User: What is the starting design, and how does it sit on its target?

Reply: It is a 92-residue helical minibinder against a pyrin domain-containing protein from Salarias fasciatus. All structures and binding effects described here are computed predictions rather than measurements.

Target: MVSKMSSDPEVLLGILDQLLEDDFKRFKFHLSNIGVFEGCRAIPAGQLETLDKPDTARRIHQTYSNHAPELMKLVLEKIGKKHIWDEHTKKAPQPEGKHWKHKLV

Starting binder: PPEKYTEEEIEDLNFQLNFYYIQIDDMDEEYLKKFIKSFGKFVKKNFPNLIKLSEKAEKKMEVSEEAMKKALKEVIKEVKKELKKLKKKLSQ

The predicted pose of the binder on its target:
């Protein structure tokens, strides 16, 4: 059994730090662009647009609490970066992340 | 009945439904009722074959928070099933 995923802002930030600037912009776009109908809980795009990675990680933690890791996974999948999630969660067949350090920009 | 959906619209809607689904357990009672009503309007307009299921979820407002969450999860799952059918139809 994989233990519960930590929602600590530092863990979230570690994942965001693996994103290139263009991918981080796409991450924020999809994180905020969820309004199909009234009453949806989302972080407004105007609030996210100006946030850097540390502030975004804190906002995700504050907004989504225990579900922050699952929501982050969903957004990472949407932008085609699921491998970053898999590396940090140890749910996929991955070693302790050492092989990713020289493969990422 | 729902209008024609593009593949991109189906993928975007499916993403948004997953996003909502994960958050249901964090919704308090007042927000949950508001969400069920709003989502219900969307379902009734776009997925007429799910109207009865959506109305069943609205009736759970008189029962309990747990009943509302369970029913809402079921409606979302059924909408996702309908989206999967639409996507398969588009690829044919």
């Amino acid at each position: 059994m994989v233990s519960k995923m930590s929602s600590d802002p530092e863990v979230l930030l570690g994942i965001l730090d693996q994103l290139l600037e263009d991918d981080f912009k796409r991450f924020k776009f999809h994180l905020s662009n969820i309004g199909v109908f009234e009453g949806c809980r989302a972080i407004p795009a105007g609030q996210l647009e100006t946030l850097d990675k540390p502030d975004t990680a804190r906002r995700i933690h504050q907004t989504y609490s225990n579900h922050a890791p699952e929501l982050m996974k969903l957004v990472l999948e949407k932008i085609g970066k699921k491998h970053i999630w898999d590396e940090h969660t140890k749910k996929a067949p991955q070693p302790e992340g050492k092989h990713w350090k020289h493969k990422l920009v | 009945p729902p209008e024609k959906y593009t593949e991109e619209e189906i993928e975007d809607l499916n993403f948004q439904l997953n996003f909502y689904y994960i958050q249901i357990d964090d919704m308090d009672e007042e927000y949950l009722k508001k969400f069920i009503k709003s989502f219900g309007k969307f379902v009734k307009k776009n997925f007429p074959n799910l109207i009865k299921l959506s109305e069943k979820a609205e009736k759970k407002m008189e029962v309990s928070e747990e009943a509302m969450k369970k029913a809402l999860k079921e409606v979302i799952k059924e909408v996702k099933k309908e989206l999967k059918k639409l996507k398969k139809k588009l690829s044919q």

The binder's first helix lays Phe15, Phe19 and Ile22 against a largely hydrophobic target surface that includes Ile34, Leu71 and Leu74. Its second helix meets the target loop from Phe37 to Arg41. This design is the initial template, the best so far, against which a step is compared.

User: What happens to the binder with Gln16→Glu, Lys34→Arg, Ser38→Asp and Phe39→Arg?

Reply: Gln16 hydrogen-bonds to the backbone of target Val36, Ser38 to that of target Glu38, and Phe39 rests on target Phe37. Lys34 has no steady contact. Predicted binding is reduced, with no reliable pose. Aspartate may repel target Glu38, and arginine may suit the aromatic contact poorly.

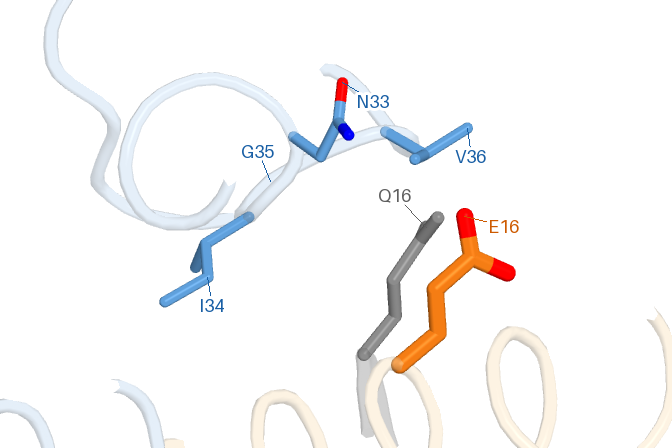
Gln16→Glu near target Ile34 and Val36, with the old side chain gray, the new one orange and target residues blue. Here and below, any dashes link polar atoms that lie close in one sampled model; the discussion ignores those that don't recur across predictions.

User: How about Gln16→Phe, Ile22→Tyr and Tyr31→Phe?

Reply: Gln16 and Tyr31 both hydrogen-bond to the target loop's backbone, while Ile22 touches target His67, Glu70 and Leu71. Predicted binding is greatly reduced, and the placement becomes uncertain. Phenylalanine side chains cannot make those bonds, and tyrosine may crowd position 22.

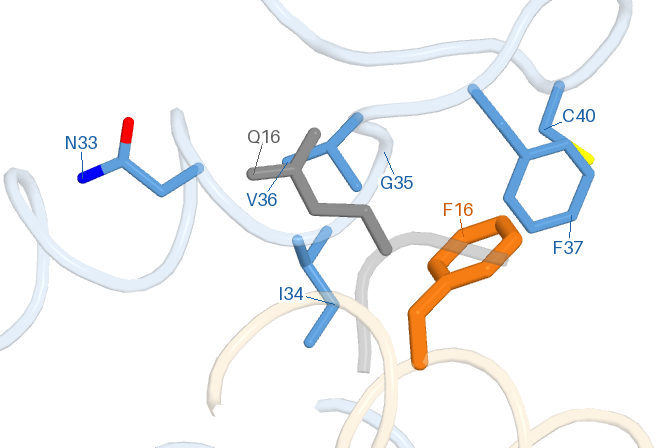
Gln16→Phe near target Ile34, Val36 and Phe37.

User: And Leu13→Val, Tyr20→Ile, Tyr31→Gln and Phe39→Ile?

Reply: Leu13 grazes target Val36. Tyr20 bonds to the backbone of target Ile34 and Val36, Tyr31 covers target Gly39 to Arg41, and Phe39 meets target Phe37. Predicted binding is essentially unchanged, so the template stays. Val13, Ile20 and Ile39 all touch target Phe37, while Gln31 has no steady partner. Hydrophobic packing may offset the lost bonds.

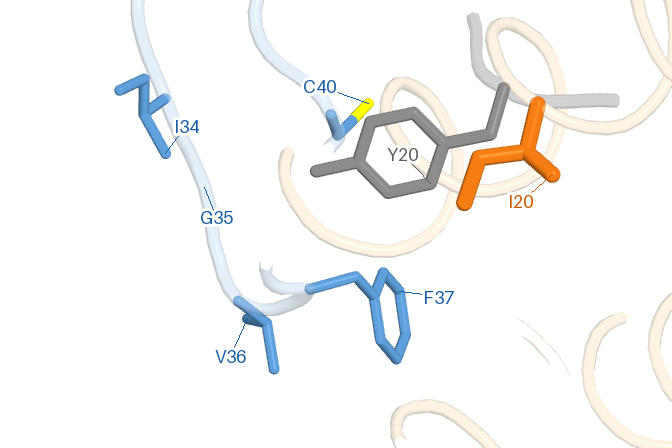
Tyr20→Ile beside target Phe37 and Cys40.

User: What do Leu13→Glu, Tyr31→Leu and Phe39→Arg do?

Reply: The original residues line the target loop, at Val36, Gly39 to Arg41, and Phe37 respectively. Here predicted binding is sharply reduced, leaving no dependable pose. Since the previous step changes these positions without harm, the charges at 13 and 39 are plausible culprits.

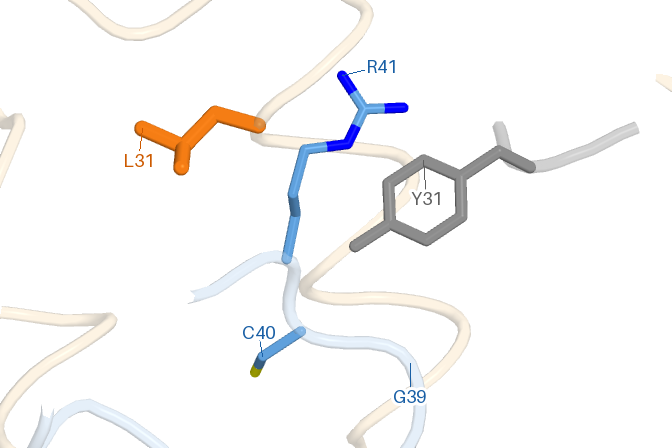
Tyr31→Leu laid onto the template's pose, near target Gly39, Cys40 and Arg41.

User: What about Glu11→Asp, Gln23→Arg and Asp26→Leu?

Reply: Glu11 brushes target Lys78, Gln23 lies against target Tyr64 and Leu71, and Asp26 hydrogen-bonds to target His67. The mutations reduce predicted binding, and no clear arrangement emerges. Leucine cannot keep the histidine bond, and arginine may fit poorly beside target Leu71.

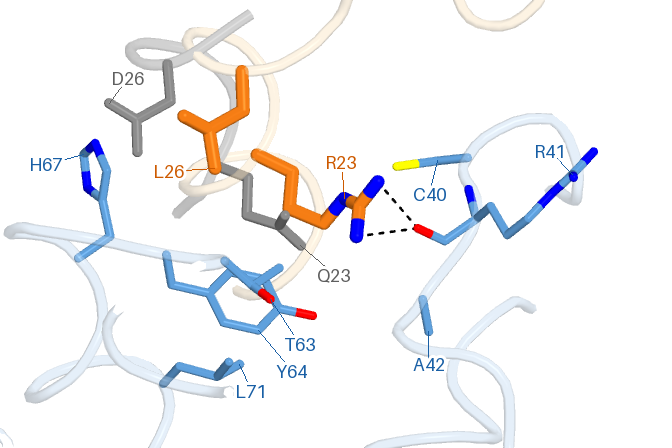
Gln23→Arg and Asp26→Leu near target Tyr64, His67 and Leu71.

User: Suppose the binder takes Phe35→Tyr, Ser38→Lys and Phe42→Met.

Reply: Both phenylalanines touch target Phe37, and Ser38 bonds to the backbone of target Glu38. Predicted binding is much reduced, without a trustworthy pose. Lysine might seem a match for the glutamate, but it probably cannot reproduce serine's short backbone bond. The aromatic packing may suffer too.

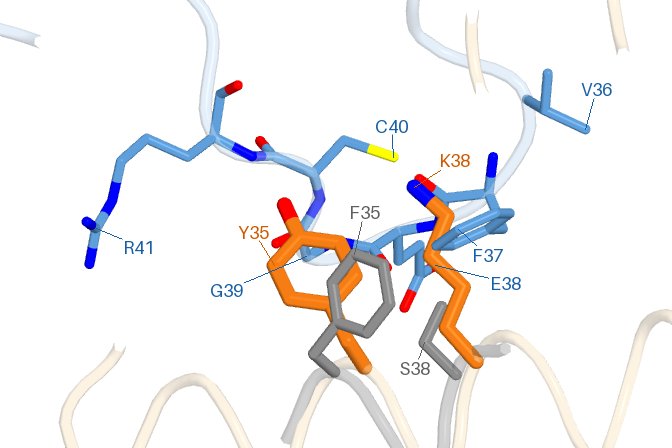
Phe35→Tyr and Ser38→Lys laid onto the template's pose, near target Phe37 and Glu38.

User: How do Phe15→Leu, Asn18→Leu, Ile22→Lys and Gln23→Arg fare?

Reply: Phe15 nestles among target His30, Ile34, Leu74, Val75 and Lys78. Asn18 touches target Leu74, and Ile22 and Gln23 share target Leu71. The result is strongly reduced predicted binding and an unresolved placement. Shrinking the ring while bringing positive charges to a hydrophobic surface is a likely cause.

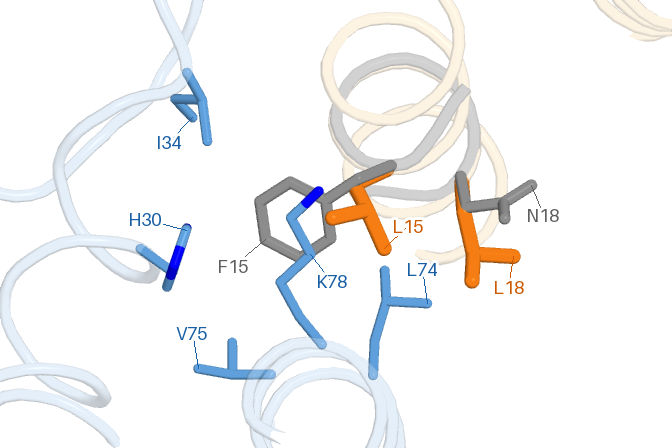
Phe15→Leu and Asn18→Leu laid onto the template's pose, near target Ile34 and Leu74.

User: What comes of Asp12→Glu, Ile22→Arg and Phe35→Tyr?

Reply: Asp12 only skims target Lys78, Ile22 sits on target His67, Glu70 and Leu71, and Phe35 meets target Phe37 and Cys40. Predicted binding is heavily reduced, with no convincing pose. Any attraction between arginine and target Glu70 apparently fails to compensate for making hydrophobic contacts more polar.

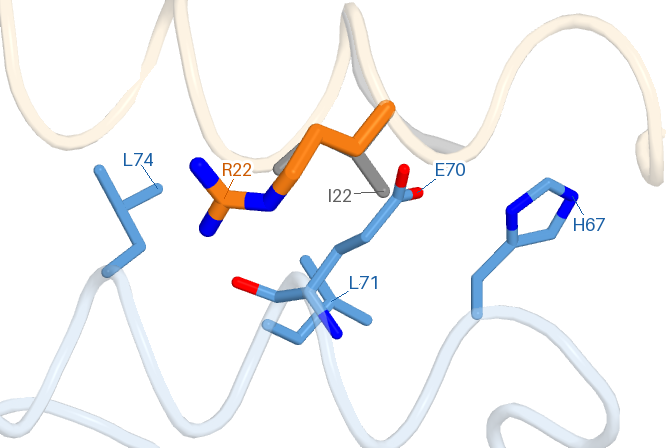
Ile22→Arg laid onto the template's pose, near target His67, Glu70 and Leu71.

User: And Ile22→Tyr, Asp26→Glu and Asn49→Phe?

Reply: Ile22 and Asp26 both contact target His67, while Asn49 has no lasting partner. Predicted binding is greatly reduced, and the binder's position is unclear. The larger side chains may not fit around that histidine.

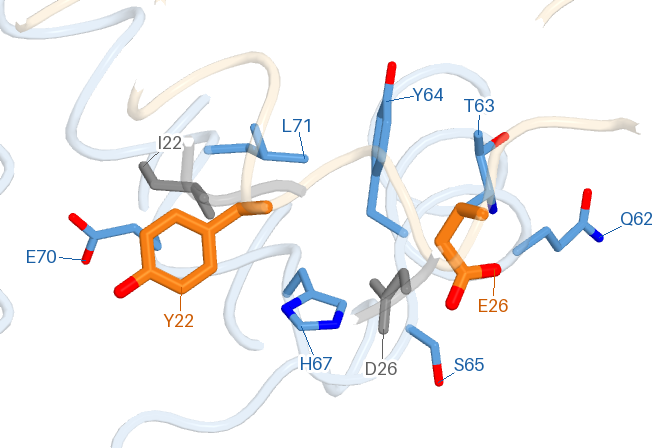
Ile22→Tyr and Asp26→Glu near target His67, Glu70 and Leu71.

User: What happens with Tyr21→Ala, Ile24→Val, Lys77→Glu and Lys80→Phe?

Reply: None of these residues touches the target steadily. Predicted binding is greatly improved, and this becomes the template. Ala21 meets target Trp100, Glu77 hydrogen-bonds to target His102, and Phe80 rests against that histidine. Val24 stays out of contact, while binder Asn14 now reaches target His102 and Leu104. The smaller residue at 21 and the altered fourth helix may together create a berth for the target's C-terminal tail.

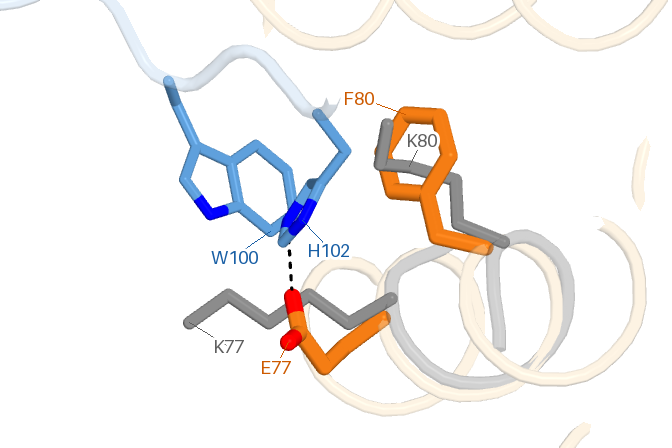
Lys77→Glu and Lys80→Phe near target Trp100 and His102, with the old binder laid onto the new pose.

User: How about Asn14→Gln, Phe19→Leu, Met27→Gly and Phe80→Leu?

Reply: Asn14 and Phe80 hold the target's tail at His102, and Phe19 spans target Leu31, Ile34, Tyr64, Leu71 and Leu74. Met27 has no steady contact. Predicted binding is sharply reduced. The pose shifts, Gln14 and Leu80 lose the tail, and Leu19 keeps only target Leu71 and Leu74. Leucine seems too small to replace that central ring, though the tail losses could matter as much.

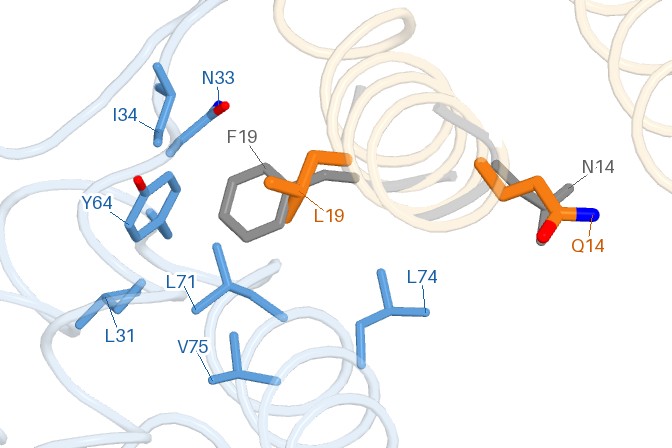
Phe19→Leu and Asn14→Gln, with target Leu31, Ile34, Leu71 and Leu74.

User: What do Leu17→Glu, Ile22→Val, Phe35→Gln and Glu77→His do?

Reply: Leu17 and Phe35 contact target Phe37, Ile22 lies on target Leu71 and its neighbors, and Glu77 bonds to target His102. They leave predicted binding much reduced, with no reliable pose. Polar replacements probably strip target Phe37 of hydrophobic cover, and valine may underfill position 22.

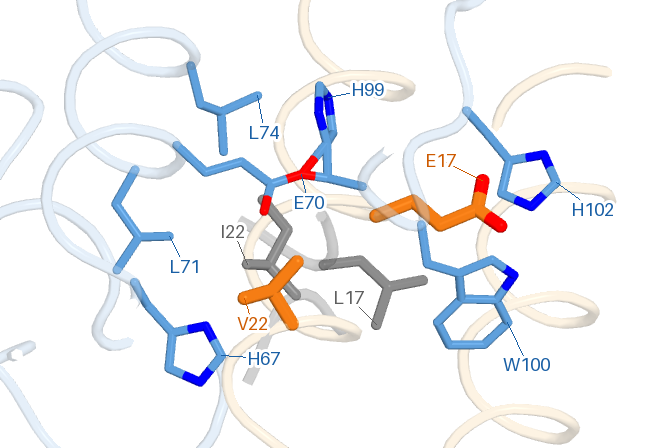
Ile22→Val and Leu17→Glu laid onto the template's pose, with target His67, Leu71 and Trp100.

User: And Glu3→Lys, Tyr5→Leu and Tyr31→Gln?

Reply: Only Tyr31 has steady contacts, touching target Cys40 and bonding to the backbone of target Arg41. Predicted binding is reduced. Gln31 touches target Gly39 instead, and binder Gln23 picks up the Arg41 bond, but Leu13, Gln16 and Leu17 lose contacts with target Val36 or Phe37. That looser hold on the loop may explain the decline.

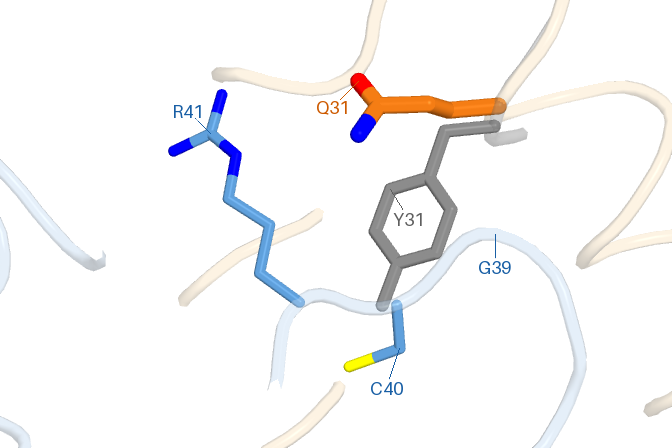
Tyr31→Gln beside target Gly39, Cys40 and Arg41.

User: What about Thr6→Ser, Asn18→Leu and Tyr31→Gln?

Reply: Thr6 has no regular partner. Asn18 touches target Leu74 and Lys101 and bonds to the backbone of target His102, while Tyr31 meets target Cys40 and Arg41. Predicted binding is strongly reduced. Leu18 retains only target Leu74, Gln31 touches target Gly39, and binder Asn14 also loses its His102 bond. The tail seems less well held.

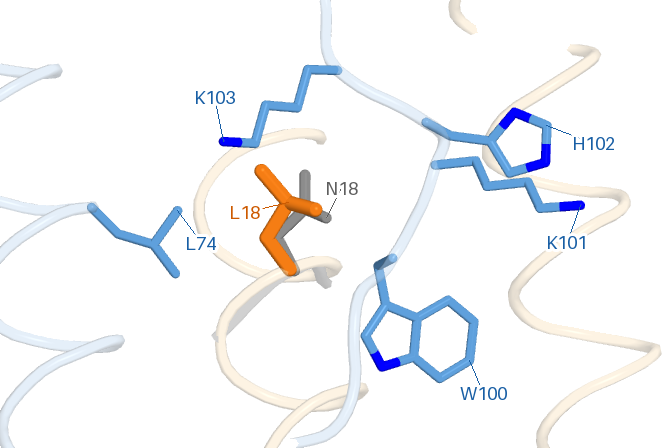
Asn18→Leu near target Leu74, Lys101 and His102.

User: How do Asn18→Leu, Tyr20→Ala and Tyr31→Gln fare?

Reply: Asn18 and Tyr31 start with the contacts just described. Tyr20 touches target Ile34, Phe37 and Cys40, bonding to the Ile34 backbone. Predicted binding is improved, making this the template. Leu18 now bridges target Leu74 to Lys103 and Leu104 in the tail, Ala20 touches target Cys40, and Gln31 bonds to the backbone of target Gly39. This variant differs from the previous one only in having Ala20 and keeping Thr6. Removing the bulky tyrosine plausibly lets the other mutations settle in, though no step tests that alone.

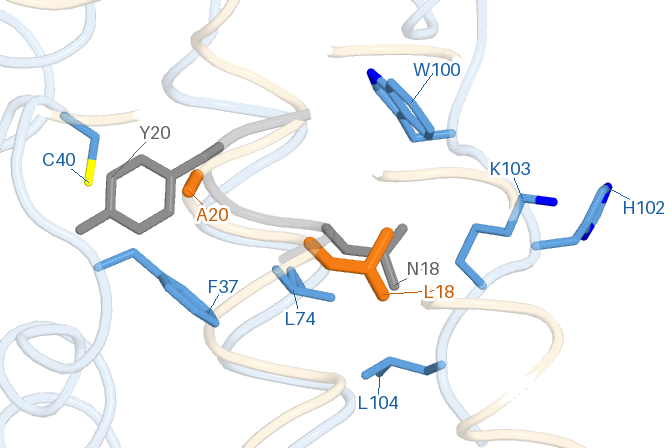
Asn18→Leu and Tyr20→Ala near target Cys40, Leu74, Lys103 and Leu104.

User: Suppose the binder takes Asp12→Trp, Leu18→Met, Ala21→Ile and Gln23→His.

Reply: Asp12 grazes target Lys78, Leu18 bridges target Leu74 and the tail, Ala21 meets target Trp100, and Gln23 bonds to the backbone of target Arg41. Predicted binding is heavily reduced, and the placement is uncertain. Isoleucine may crowd the tryptophan, and histidine may miss glutamine's bond.

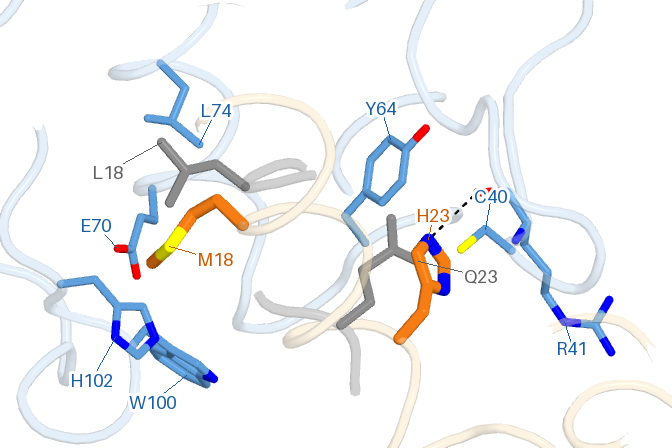
Gln23→His and Leu18→Met near target Arg41, Tyr64, Leu74 and Trp100.

User: What comes of Ala21→Gly, Ser38→Val, Ile76→Glu and Phe80→Met?

Reply: Ala21, Ile76 and Phe80 surround target Trp100, and Ser38 bonds to the backbone of target Glu38. The outcome is greatly reduced predicted binding, with no dependable pose. The mutations probably erode the tryptophan's hydrophobic seat, and valine lacks serine's hydroxyl.

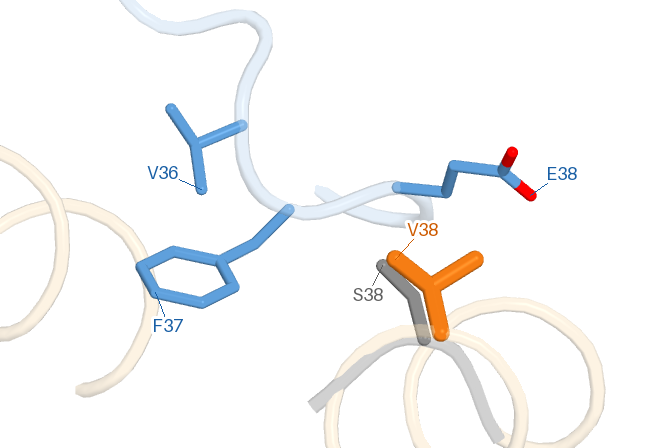
Ser38→Val laid onto the template's pose, near target Phe37 and Glu38.

User: And Leu18→Phe, Asp25→Glu, Phe39→Tyr and Glu77→Arg?

Reply: Leu18 touches target Leu74, Lys103 and Leu104, Phe39 target Phe37, and Glu77 target Trp100. Asp25 has no steady contact. Predicted binding is sharply reduced. Tyr39 keeps its partner, but Phe18 and Arg77 lose the tail, and binder Asn14 no longer rests on target Val105. The ring may obstruct the tail, and arginine may repel its lysines.

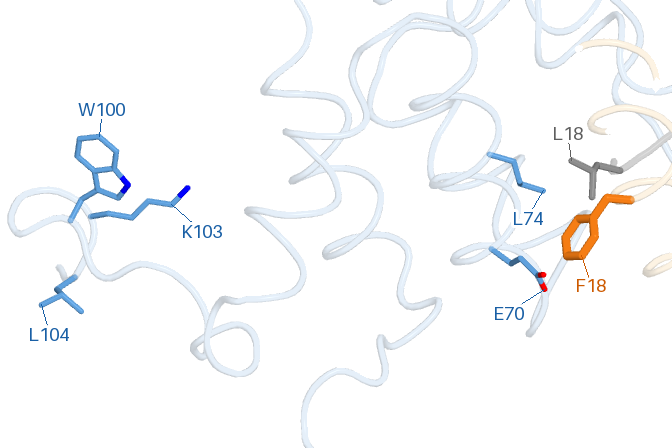
Leu18→Phe near target Leu74, Trp100, Lys103 and Leu104.

User: Which design comes out best?

Reply: The best carries Asn18→Leu, Tyr20→Ala, Tyr21→Ala, Ile24→Val, Tyr31→Gln, Lys77→Glu and Lys80→Phe. Its predicted binding is greatly improved over the start, and its interface is confidently modelled.

Final binder: PPEKYTEEEIEDLNFQLLFAAIQVDDMDEEQLKKFIKSFGKFVKKNFPNLIKLSEKAEKKMEVSEEAMKKALKEVIEEVFKELKKLKKKLSQ

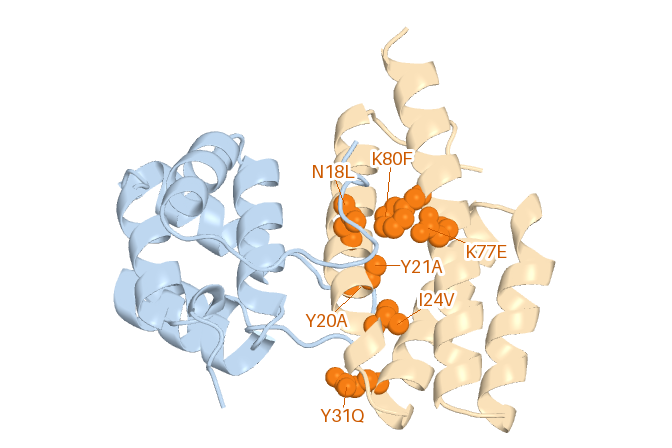
The final complex, with the target pale blue, the binder pale orange and side chains that differ from the start as orange spheres.

User: What does this target want from a binder?

Reply: Every step combines mutations, so preferences at single positions are inferences. The predictions favor a hydrophobic core of binder Phe15, Phe19 and Ile22 against the target surface around Ile34, Leu71 and Leu74. Target Phe37 suits nonpolar neighbors at binder positions 17, 35, 39 and 42. Around these, binder Gln16, Gln23, Gln31 and Ser38 hydrogen-bond to the target loop's backbone, and Asp26 to target His67.

The predictions also favor holding the target's tail. Binder Ala21 leaves room for target Trp100, with Ile76, Glu77 and Phe80 alongside, while Asn14 and Leu18 engage target Lys103 to Val105. Leu18 and Gln31 are part of an improvement only when accompanied by Ala20.

The changes to avoid are smaller side chains at binder positions 15 and 19, charges against target Phe37, added bulk at 21, and replacing Ile22 or Ser38, since every variant containing one has reduced predicted binding.